User: The target is a nuclear transport factor 2 family protein from Erythrobacteraceae: MTDSGAQRDTLSLLHAVIGGKEPPGALAERIADDAVFHSPVMHTPQEGRDLVMQYLGAALQLFSAYDFCYVREIVDGREAMLEFTLTIEGTFVNGIDVISFDEAGNINDFKVFLRPLQGMQKVREKMMAQMARG

The starting design is a 93-residue minibinder: SEEEEEEEEIELELEFATYFLIYRIFQALKELRSGKASKEEEEKYSKKIAESLEKIKTLLEKMDKKNKKRKEIYELYKSATEEFKEVEKKLKN

Predicted starting complex, target first:
């Protein structure tokens, strides 16, 4: 698994997970051991598959409960940028998942940017509420 | 002022980071309560929970006492601590 086919399979799995066709946990096998996640709301990156999946899993569970939609996808080499939209309780959220892949096609860097300010604030609040529910 | 803005940014980071630690504790407690973890996994989860609870205690001490989320975080910390004690009792049987 050292070609672009594995990378395409990883992207397809991401789409399936956010679209509700696969559980968020399915993505874990496509996260590199040394992967890094960069939250739009925390400065400190989350390092390693375990932390990445804990954070990403919570985010995917939250977003899939709303009308999440990828609206633009750009792939060049081992980099992908996936723009999305969703609405949380009347608040518009627009963001970009910026993803890097290693040679095996696994995700080794995942960074999220959000707009507008009110959208980012709503996501932050809903993430904390979800995390508080256990 | 620039100092007040920096303090607010640090406080927001501490606040969210603490909720993420709480989330990780609850996920580990769920694994322990499932009854499916090996003895080695149980020890790993228990150690992780204990370490995370200590980190939350430290973060609470650093938080501005006027932070509106501090009270909720403290109640979650207490709840997680109590749940952990109950799970530990069951694991020692």
């Amino acid at each position: 698994m050292t070609d672009s086919g594995a990378q395409r399979d990883t992207l397809s799995l991401l789409h399936a997970v956010i679209g509700g066709k696969e559980p968020p946990g399915a993505l874990a096998e496509r996260i590199a051991d040394d992967a890094v996640f960069h939250s739009p709301v925390m400065h400190t990156p989350q390092e390693g598959r375990d932390l990445v999946m804990q954070y990403l899993g919570a985010a995917l569970q939250l977003f899939s409960a709303y009308d999440f939609c990828y609206v633009r996808e750009i792939v060049d080499g081992r980099e992908a940028m996936l723009e999305f939209t969703l609405t949380i309780e009347g608040t518009f959220v627009n963001g970009i998942d910026v993803i890097s892949f290693d040679e095996a096609g696994n995700i080794n860097d995942f960074k999220v940017f959000l707009r507008p300010l009110q959208g980012m604030q709503k996501v932050r609040e809903k993430m904390m509420a979800q995390m508080a529910r256990g | 002022s620039e100092e007040e803005e920096e303090e607010e940014e640090i406080e927001l980071e501490l606040e969210f980071a603490t909720y993420f630690l709480i989330y990780r504790i609850f996920q580990a407690l769920k694994e322990l309560r499932s009854g499916k973890a090996s003895k080695e996994e149980e020890e790993k989860y228990s150690k992780k929970i204990a370490e995370s609870l200590e980190k939350i205690k430290t973060l609470l001490e650093k938080m501005d006492k006027k932070n509106k989320k501090r009270k909720e975080i403290y109640e979650l910390y207490k709840s997680a601590t109590e749940e952990f004690k109950e799970v530990e009792k069951k694991l020692k049987n």

Where do they meet?

Advisor: The binder's first helix lies across the target's Val41–Gln46 loop, the helical stretch from Asp50 to Gln61, and the C-terminal segment from Arg124 to Gly134. Every structure and binding outcome here is computed rather than measured.

User: The first trial is Leu76Glu. This leucine, in the binder's third helix, rests on target Ala132. What happens?

Advisor: The modelled interaction gets weaker. Glu76 only grazes target Arg133 and Gly134, and binder Tyr19 loses contact with target Met131. A carboxylate probably suits this nonpolar spot poorly. The starting design remains the baseline.

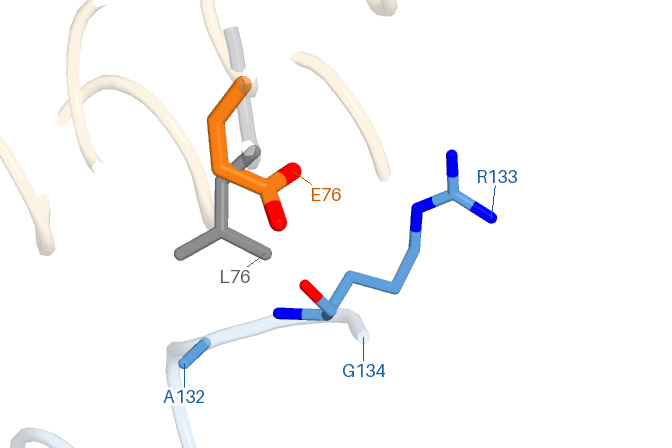
Leu76Glu near target Ala132, Arg133 and Gly134, with the old side chain gray, the new one orange and target residues blue. In every panel, a dashed line is a polar contact in that particular model; the description keeps to bonds found in a majority of the models.

User: What about Glu13Ile/Phe16Val? Glu13 touches target Met42 and hydrogen-bonds to Thr44 and the His43 backbone. Phe16 sits among target Val41, Met42, Tyr55, Arg124, Met127, Met128 and Met131.

Advisor: This ranks far lower, with no reliable binding arrangement. Isoleucine's side chain cannot hydrogen-bond and valine fills less space than a ring, so either could be responsible.

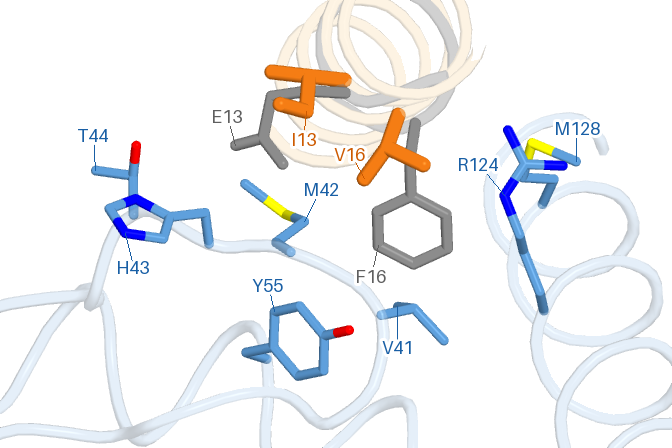
Glu13Ile/Phe16Val overlaid on the baseline pose, near target Met42, His43, Thr44 and Tyr55.

User: And Phe16Lys alone, in that same pocket?

Advisor: It is predicted to be severely damaging, and the model cannot place the binder confidently. Lysine presumably brings an unwelcome charge into a largely hydrophobic pocket, beside the target's positive Arg124.

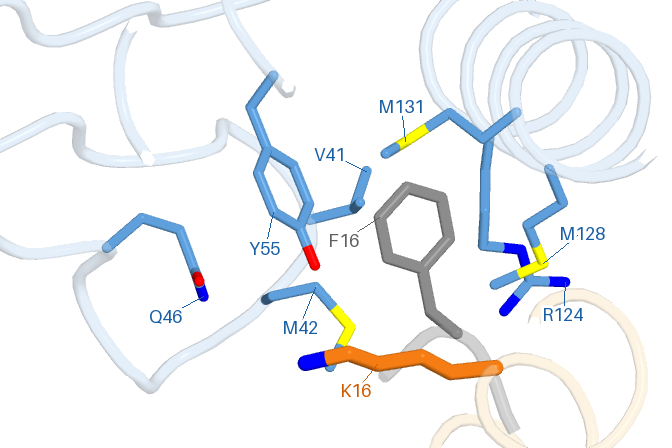
Phe16Lys among target Val41, Met42, Tyr55, Arg124 and Met128.

User: Next is Tyr23Arg/Gln27Asp. Tyr23 lies against target Ala58 and Met131, while Gln27 just brushes Gly134.

Advisor: By the model, this variant is much less likely to bind, and its position is uncertain. Trading an aromatic ring for a charge on that nonpolar surface may be the cause, though Asp27 could contribute.

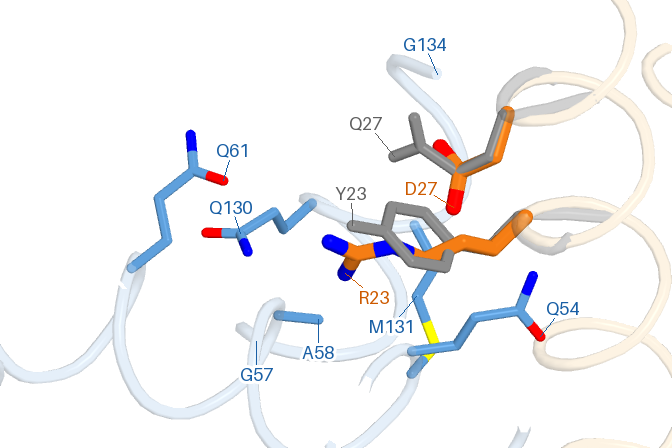
Tyr23Arg/Gln27Asp on the baseline pose, near target Ala58, Met131 and Gly134.

User: How does Phe20Val fare? The ring contacts target Gln46, Leu51, Gln54, Tyr55 and Met131.

Advisor: It is expected to be a weaker binder. Val20 reaches only target Tyr55 and Met131. Binder Tyr23 and Gln27 now touch target Gln54, and binder Arg24 moves its hydrogen bond from Gln54 to Gln46. These adjustments apparently cannot replace the ring's broad coverage.

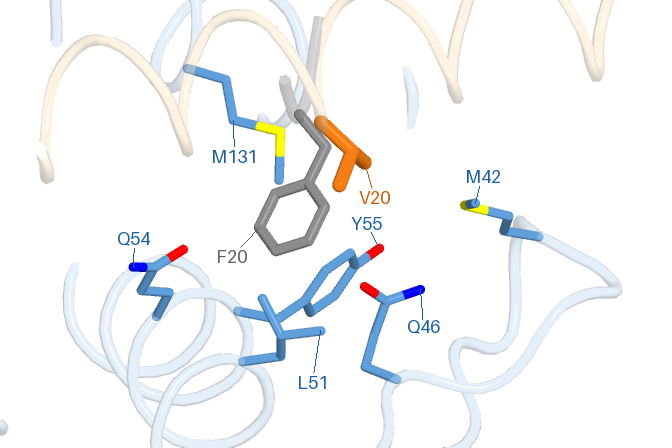
Phe20Val beside target Gln46, Leu51, Gln54, Tyr55 and Met131.

User: Phe16Leu/Phe20Leu changes both of those rings, which flank target Tyr55 and Met131. What follows?

Advisor: The design ranks much lower, and no dependable complex emerges. Leucine is still hydrophobic, so the size and flat shape of at least one ring probably matter too.

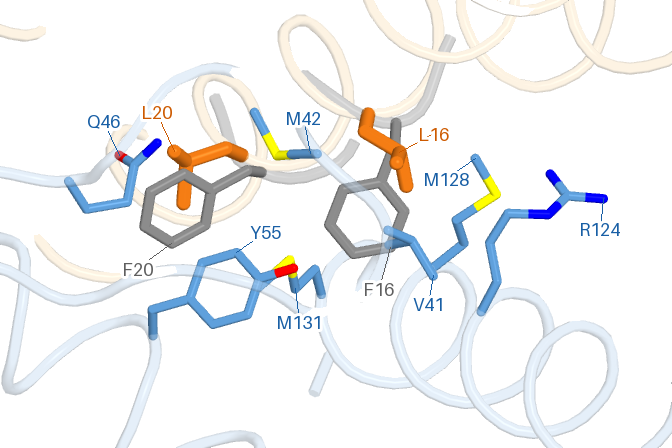
Phe16Leu/Phe20Leu near target Met42, Tyr55, Met128 and Met131.

User: Consider Glu15Leu/Arg24Met/Phe26Val. Glu15 forms a salt bridge with target Arg124 and touches Met128. Arg24 lies on target Leu51 and Gln54, hydrogen-bonding to the latter, and Phe26 covers Gly134.

Advisor: The modelled interaction weakens. Met24 keeps the packing without the hydrogen bond, while Leu15 and Val26 hardly reach the target. The salt bridge disappears, as does binder Leu12's backbone hydrogen bond to target Arg124. That looser hold on Arg124 is a plausible cause, but no mutation is isolated.

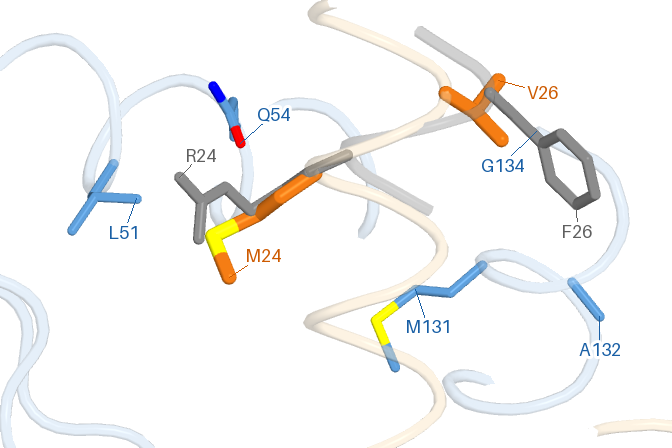
Arg24Met and Phe26Val near target Leu51, Gln54 and Gly134.

User: And Tyr23Val/Arg24Leu/Phe26Gln? The original residues span target Leu51, Gln54, Ala58, Met131 and Gly134.

Advisor: The combination is predicted to be very damaging, leaving the binder's placement unresolved. Removing both aromatic rings probably strips too much packing from this end of the helix.

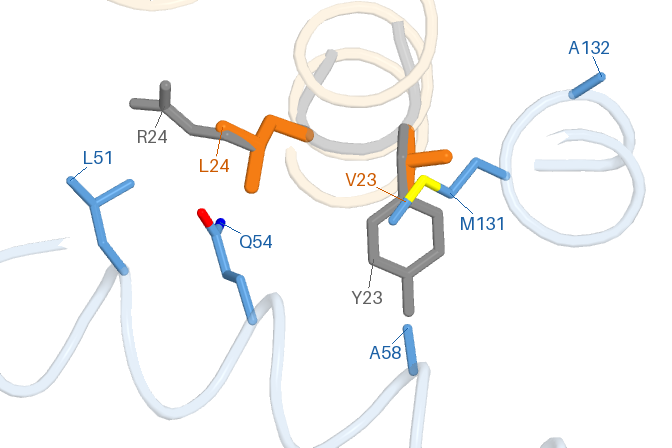
Tyr23Val and Arg24Leu superimposed on the baseline pose, near target Leu51, Gln54, Ala58 and Met131.

User: What does Arg24Ile do alone, given the arginine's contacts with target Leu51 and Gln54?

Advisor: It ranks higher and becomes the baseline. Ile24 only skims those residues and makes no hydrogen bond, so the contacts don't explain the gain. Arginine's hydrogen bond appears dispensable.

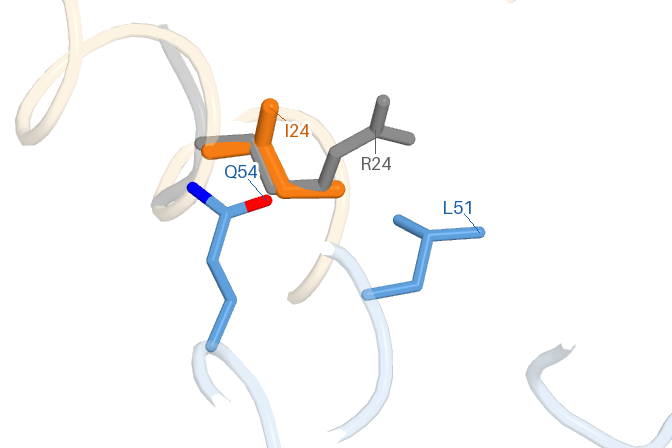
Arg24Ile beside target Leu51 and Gln54.

User: Now Leu12Val/Glu13Met/Phe16Tyr. Leu12 leans on target Arg124 and bonds to it through the backbone, Glu13 holds the His43 loop, and Phe16 fills its pocket.

Advisor: This is expected to be a far weaker binder, with no trustworthy pose. Methionine lacks the carboxylate, and tyrosine's hydroxyl may fit the pocket badly, but neither effect can be separated from shortening Leu12.

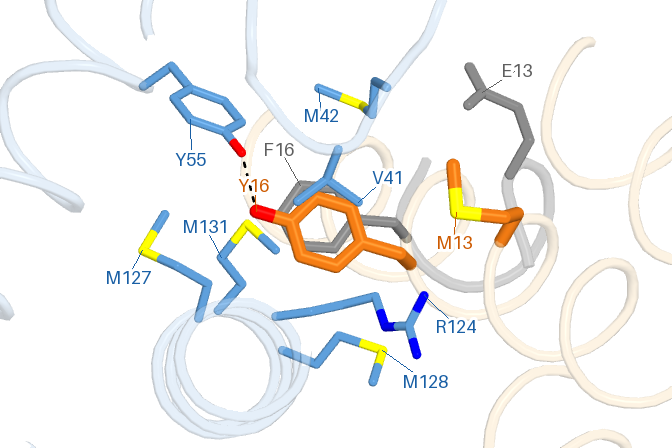
Glu13Met and Phe16Tyr near target Val41, Met42, Tyr55 and Arg124.

User: What about Glu13Leu/Tyr23Val? Glu13 contacts target Met42 and His43, and Tyr23 contacts Ala58 and Met131.

Advisor: Binding becomes much less likely, by the model, which settles on no convincing arrangement. Losing polar bonding at the loop, ring packing farther along, or both could account for it.

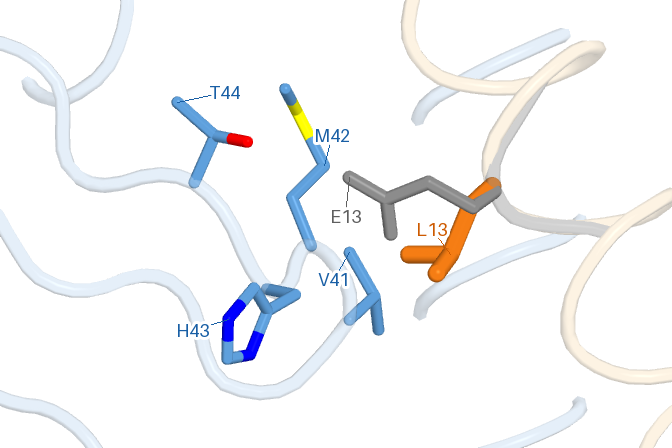
Glu13Leu placed on the baseline pose, beside target Val41, Met42, His43 and Thr44.

User: Next comes Tyr19Phe/Phe26Ile. Tyr19 rests on target Met128, Met131 and Ala132, and Phe26 on Gly134.

Advisor: The modelled interaction gets stronger, and both mutations join the baseline. The new residues keep the same partners, while binder Tyr23 and Lys30 gain hydrogen bonds to the backbones of target Ala58 and Gly134, respectively. Phenylalanine may suit the methionine-rich surface better, though the credit belongs to the pair.

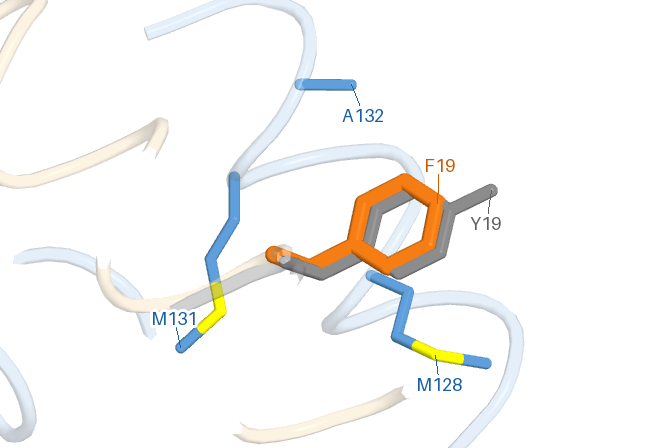
Tyr19Phe against target Met128, Met131 and Ala132.

User: How about Glu13Arg/Ile22Val/Lys30Gly? Glu13 now hydrogen-bonds to target His43 and Thr44, Ile22 lightly touches Met131 and Ala132, and Lys30 bonds to Gly134.

Advisor: It ranks far lower and cannot be positioned with confidence. Arginine probably cannot accept hydrogen bonds from the loop as glutamate can. Glycine also removes the lysine's bond and may destabilize the helix.

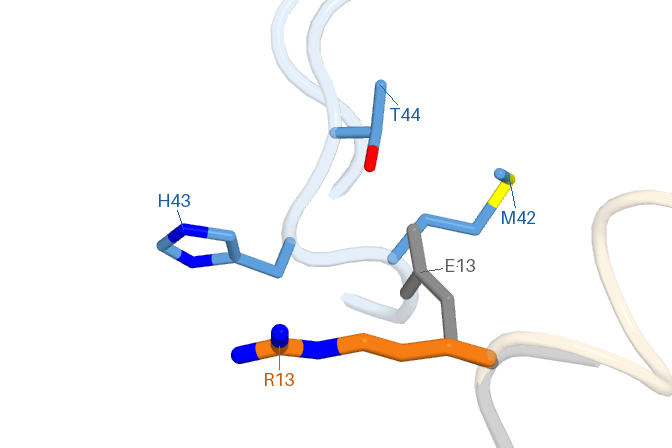
Glu13Arg overlaid on the baseline pose, near target Met42, His43 and Thr44.

User: And Ile26His/Leu59Ala/Ala80Leu? Ile26 touches target Gly134. Leu59 and Ala80, in the binder's second and third helices, have no lasting target contact.

Advisor: Together they are predicted to be advantageous, and all are carried forward. His26 hydrogen-bonds to the target's Ala132 backbone and lies against Arg133 and Gly134. Binder Lys30 loses its bond, and binder Glu15 sits against target Met128, near the like-charged Glu125. Histidine's polar ring plausibly suits the exposed end of the target helix, but Ala59 and Leu80 could help through internal packing.

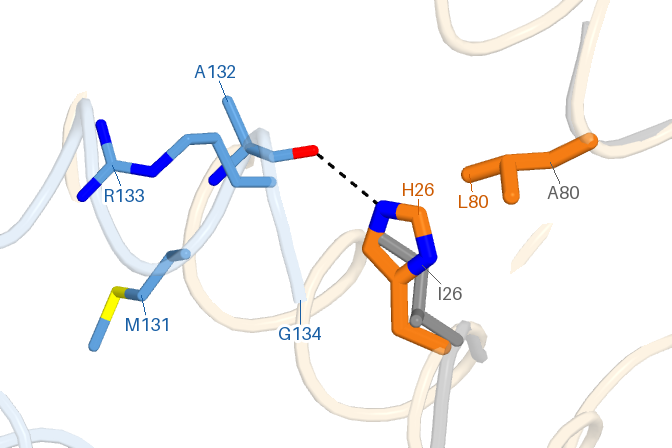
Ile26His and Ala80Leu with target Met131, Ala132, Arg133 and Gly134.

User: What of Glu51Asp, at a second-helix position with no persistent target contact?

Advisor: It is predicted to be tolerated, ranking about the same. Asp51 keeps the charge and likewise stays off the interface. The baseline is unchanged.

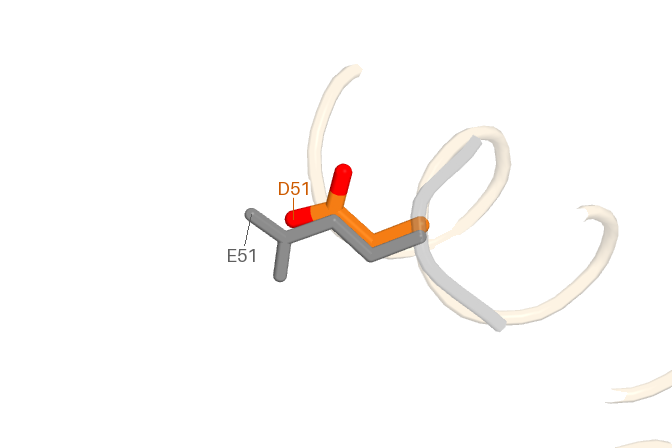
Glu51Asp, with no target residue close enough to draw.

User: Then Glu15Leu/Phe19Leu? Glu15 pairs with target Arg124, near Glu125 and Met128. Phe19 covers target Met128, Met131 and Ala132.

Advisor: The modelled interaction gets much weaker. Leu19 keeps the ring's partners, but Leu15 scarcely touches Met128 and loses the salt bridge. Binder Leu12's bond to target Arg124 vanishes, as in the earlier Glu15Leu trial, and so does a salt bridge between binder Lys69 and target Glu125. Glu15 probably supports this polar network, although the smaller Leu19 may also cost something.

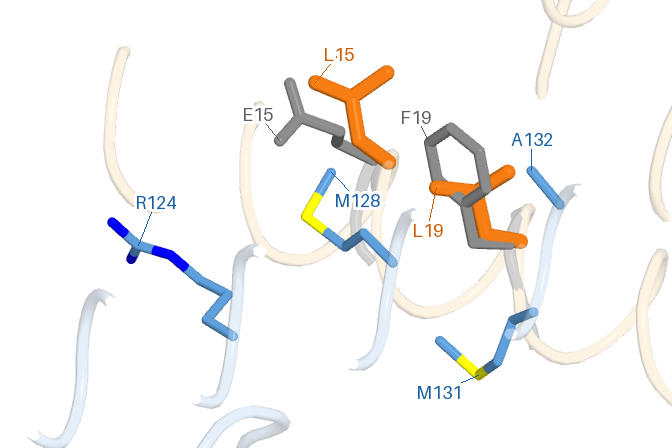
Glu15Leu/Phe19Leu near target Arg124, Met128, Met131 and Ala132.

User: And Ala37Leu/Glu42Gln/Glu75Asp? These sit in a binder loop and the second and third helices, none in steady contact with the target.

Advisor: The ranking is essentially unchanged, so the baseline stays. The new residues also remain off the interface. Binder Lys69's salt bridge and binder Glu15's repulsion, both involving target Glu125, disappear and may offset each other.

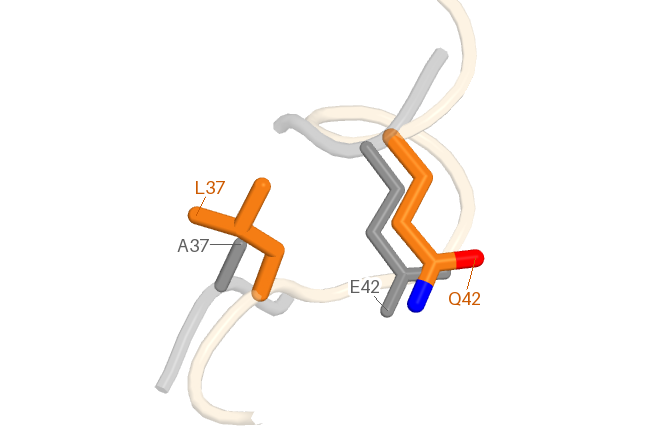
Ala37Leu and Glu42Gln, with no target residue near enough to show.

User: Which design is best overall?

Advisor: The one carrying Tyr19Phe/Arg24Ile/Phe26His/Leu59Ala/Ala80Leu, which ranks far higher than the start and has a confidently predicted interface: SEEEEEEEEIELELEFATFFLIYIIHQALKELRSGKASKEEEEKYSKKIAESLEKIKTALEKMDKKNKKRKEIYELYKSLTEEFKEVEKKLKN

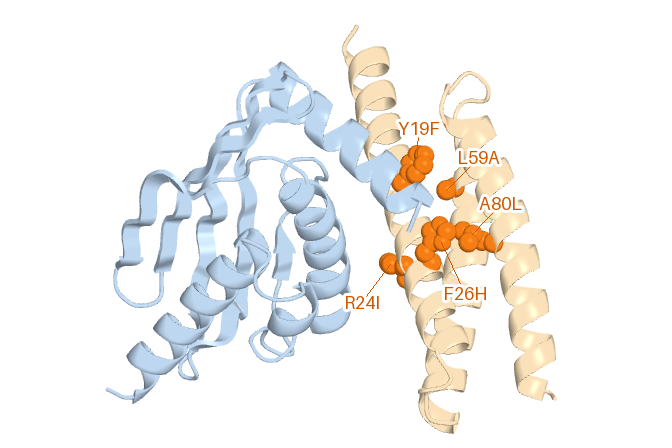
The final complex, with the target pale blue, the binder pale orange and side chains that differ from the start as orange spheres.

User: What does this target want from a binder?

Advisor: The predictions favor an aromatic helix face. Binder Phe16 fills the pocket around target Met42, Tyr55 and Met128, and Phe20 spreads across Leu51, Gln54 and Tyr55. Single mutations support both. Binder Phe19 and Tyr23 extend the packing around target Met131, though that evidence comes from combined mutations.

At the edges, they favor binder Glu13 at the target's His43–Thr44 loop, Glu15 and Leu12 at target Arg124, and His26 at the Ala132 backbone. Isoleucine is preferred to arginine at binder position 24, and leucine to glutamate at 76.

The changes to avoid, by these predictions, are shrinking the central rings, putting charges on the hydrophobic surface, and giving up the carboxylates at binder positions 13 and 15.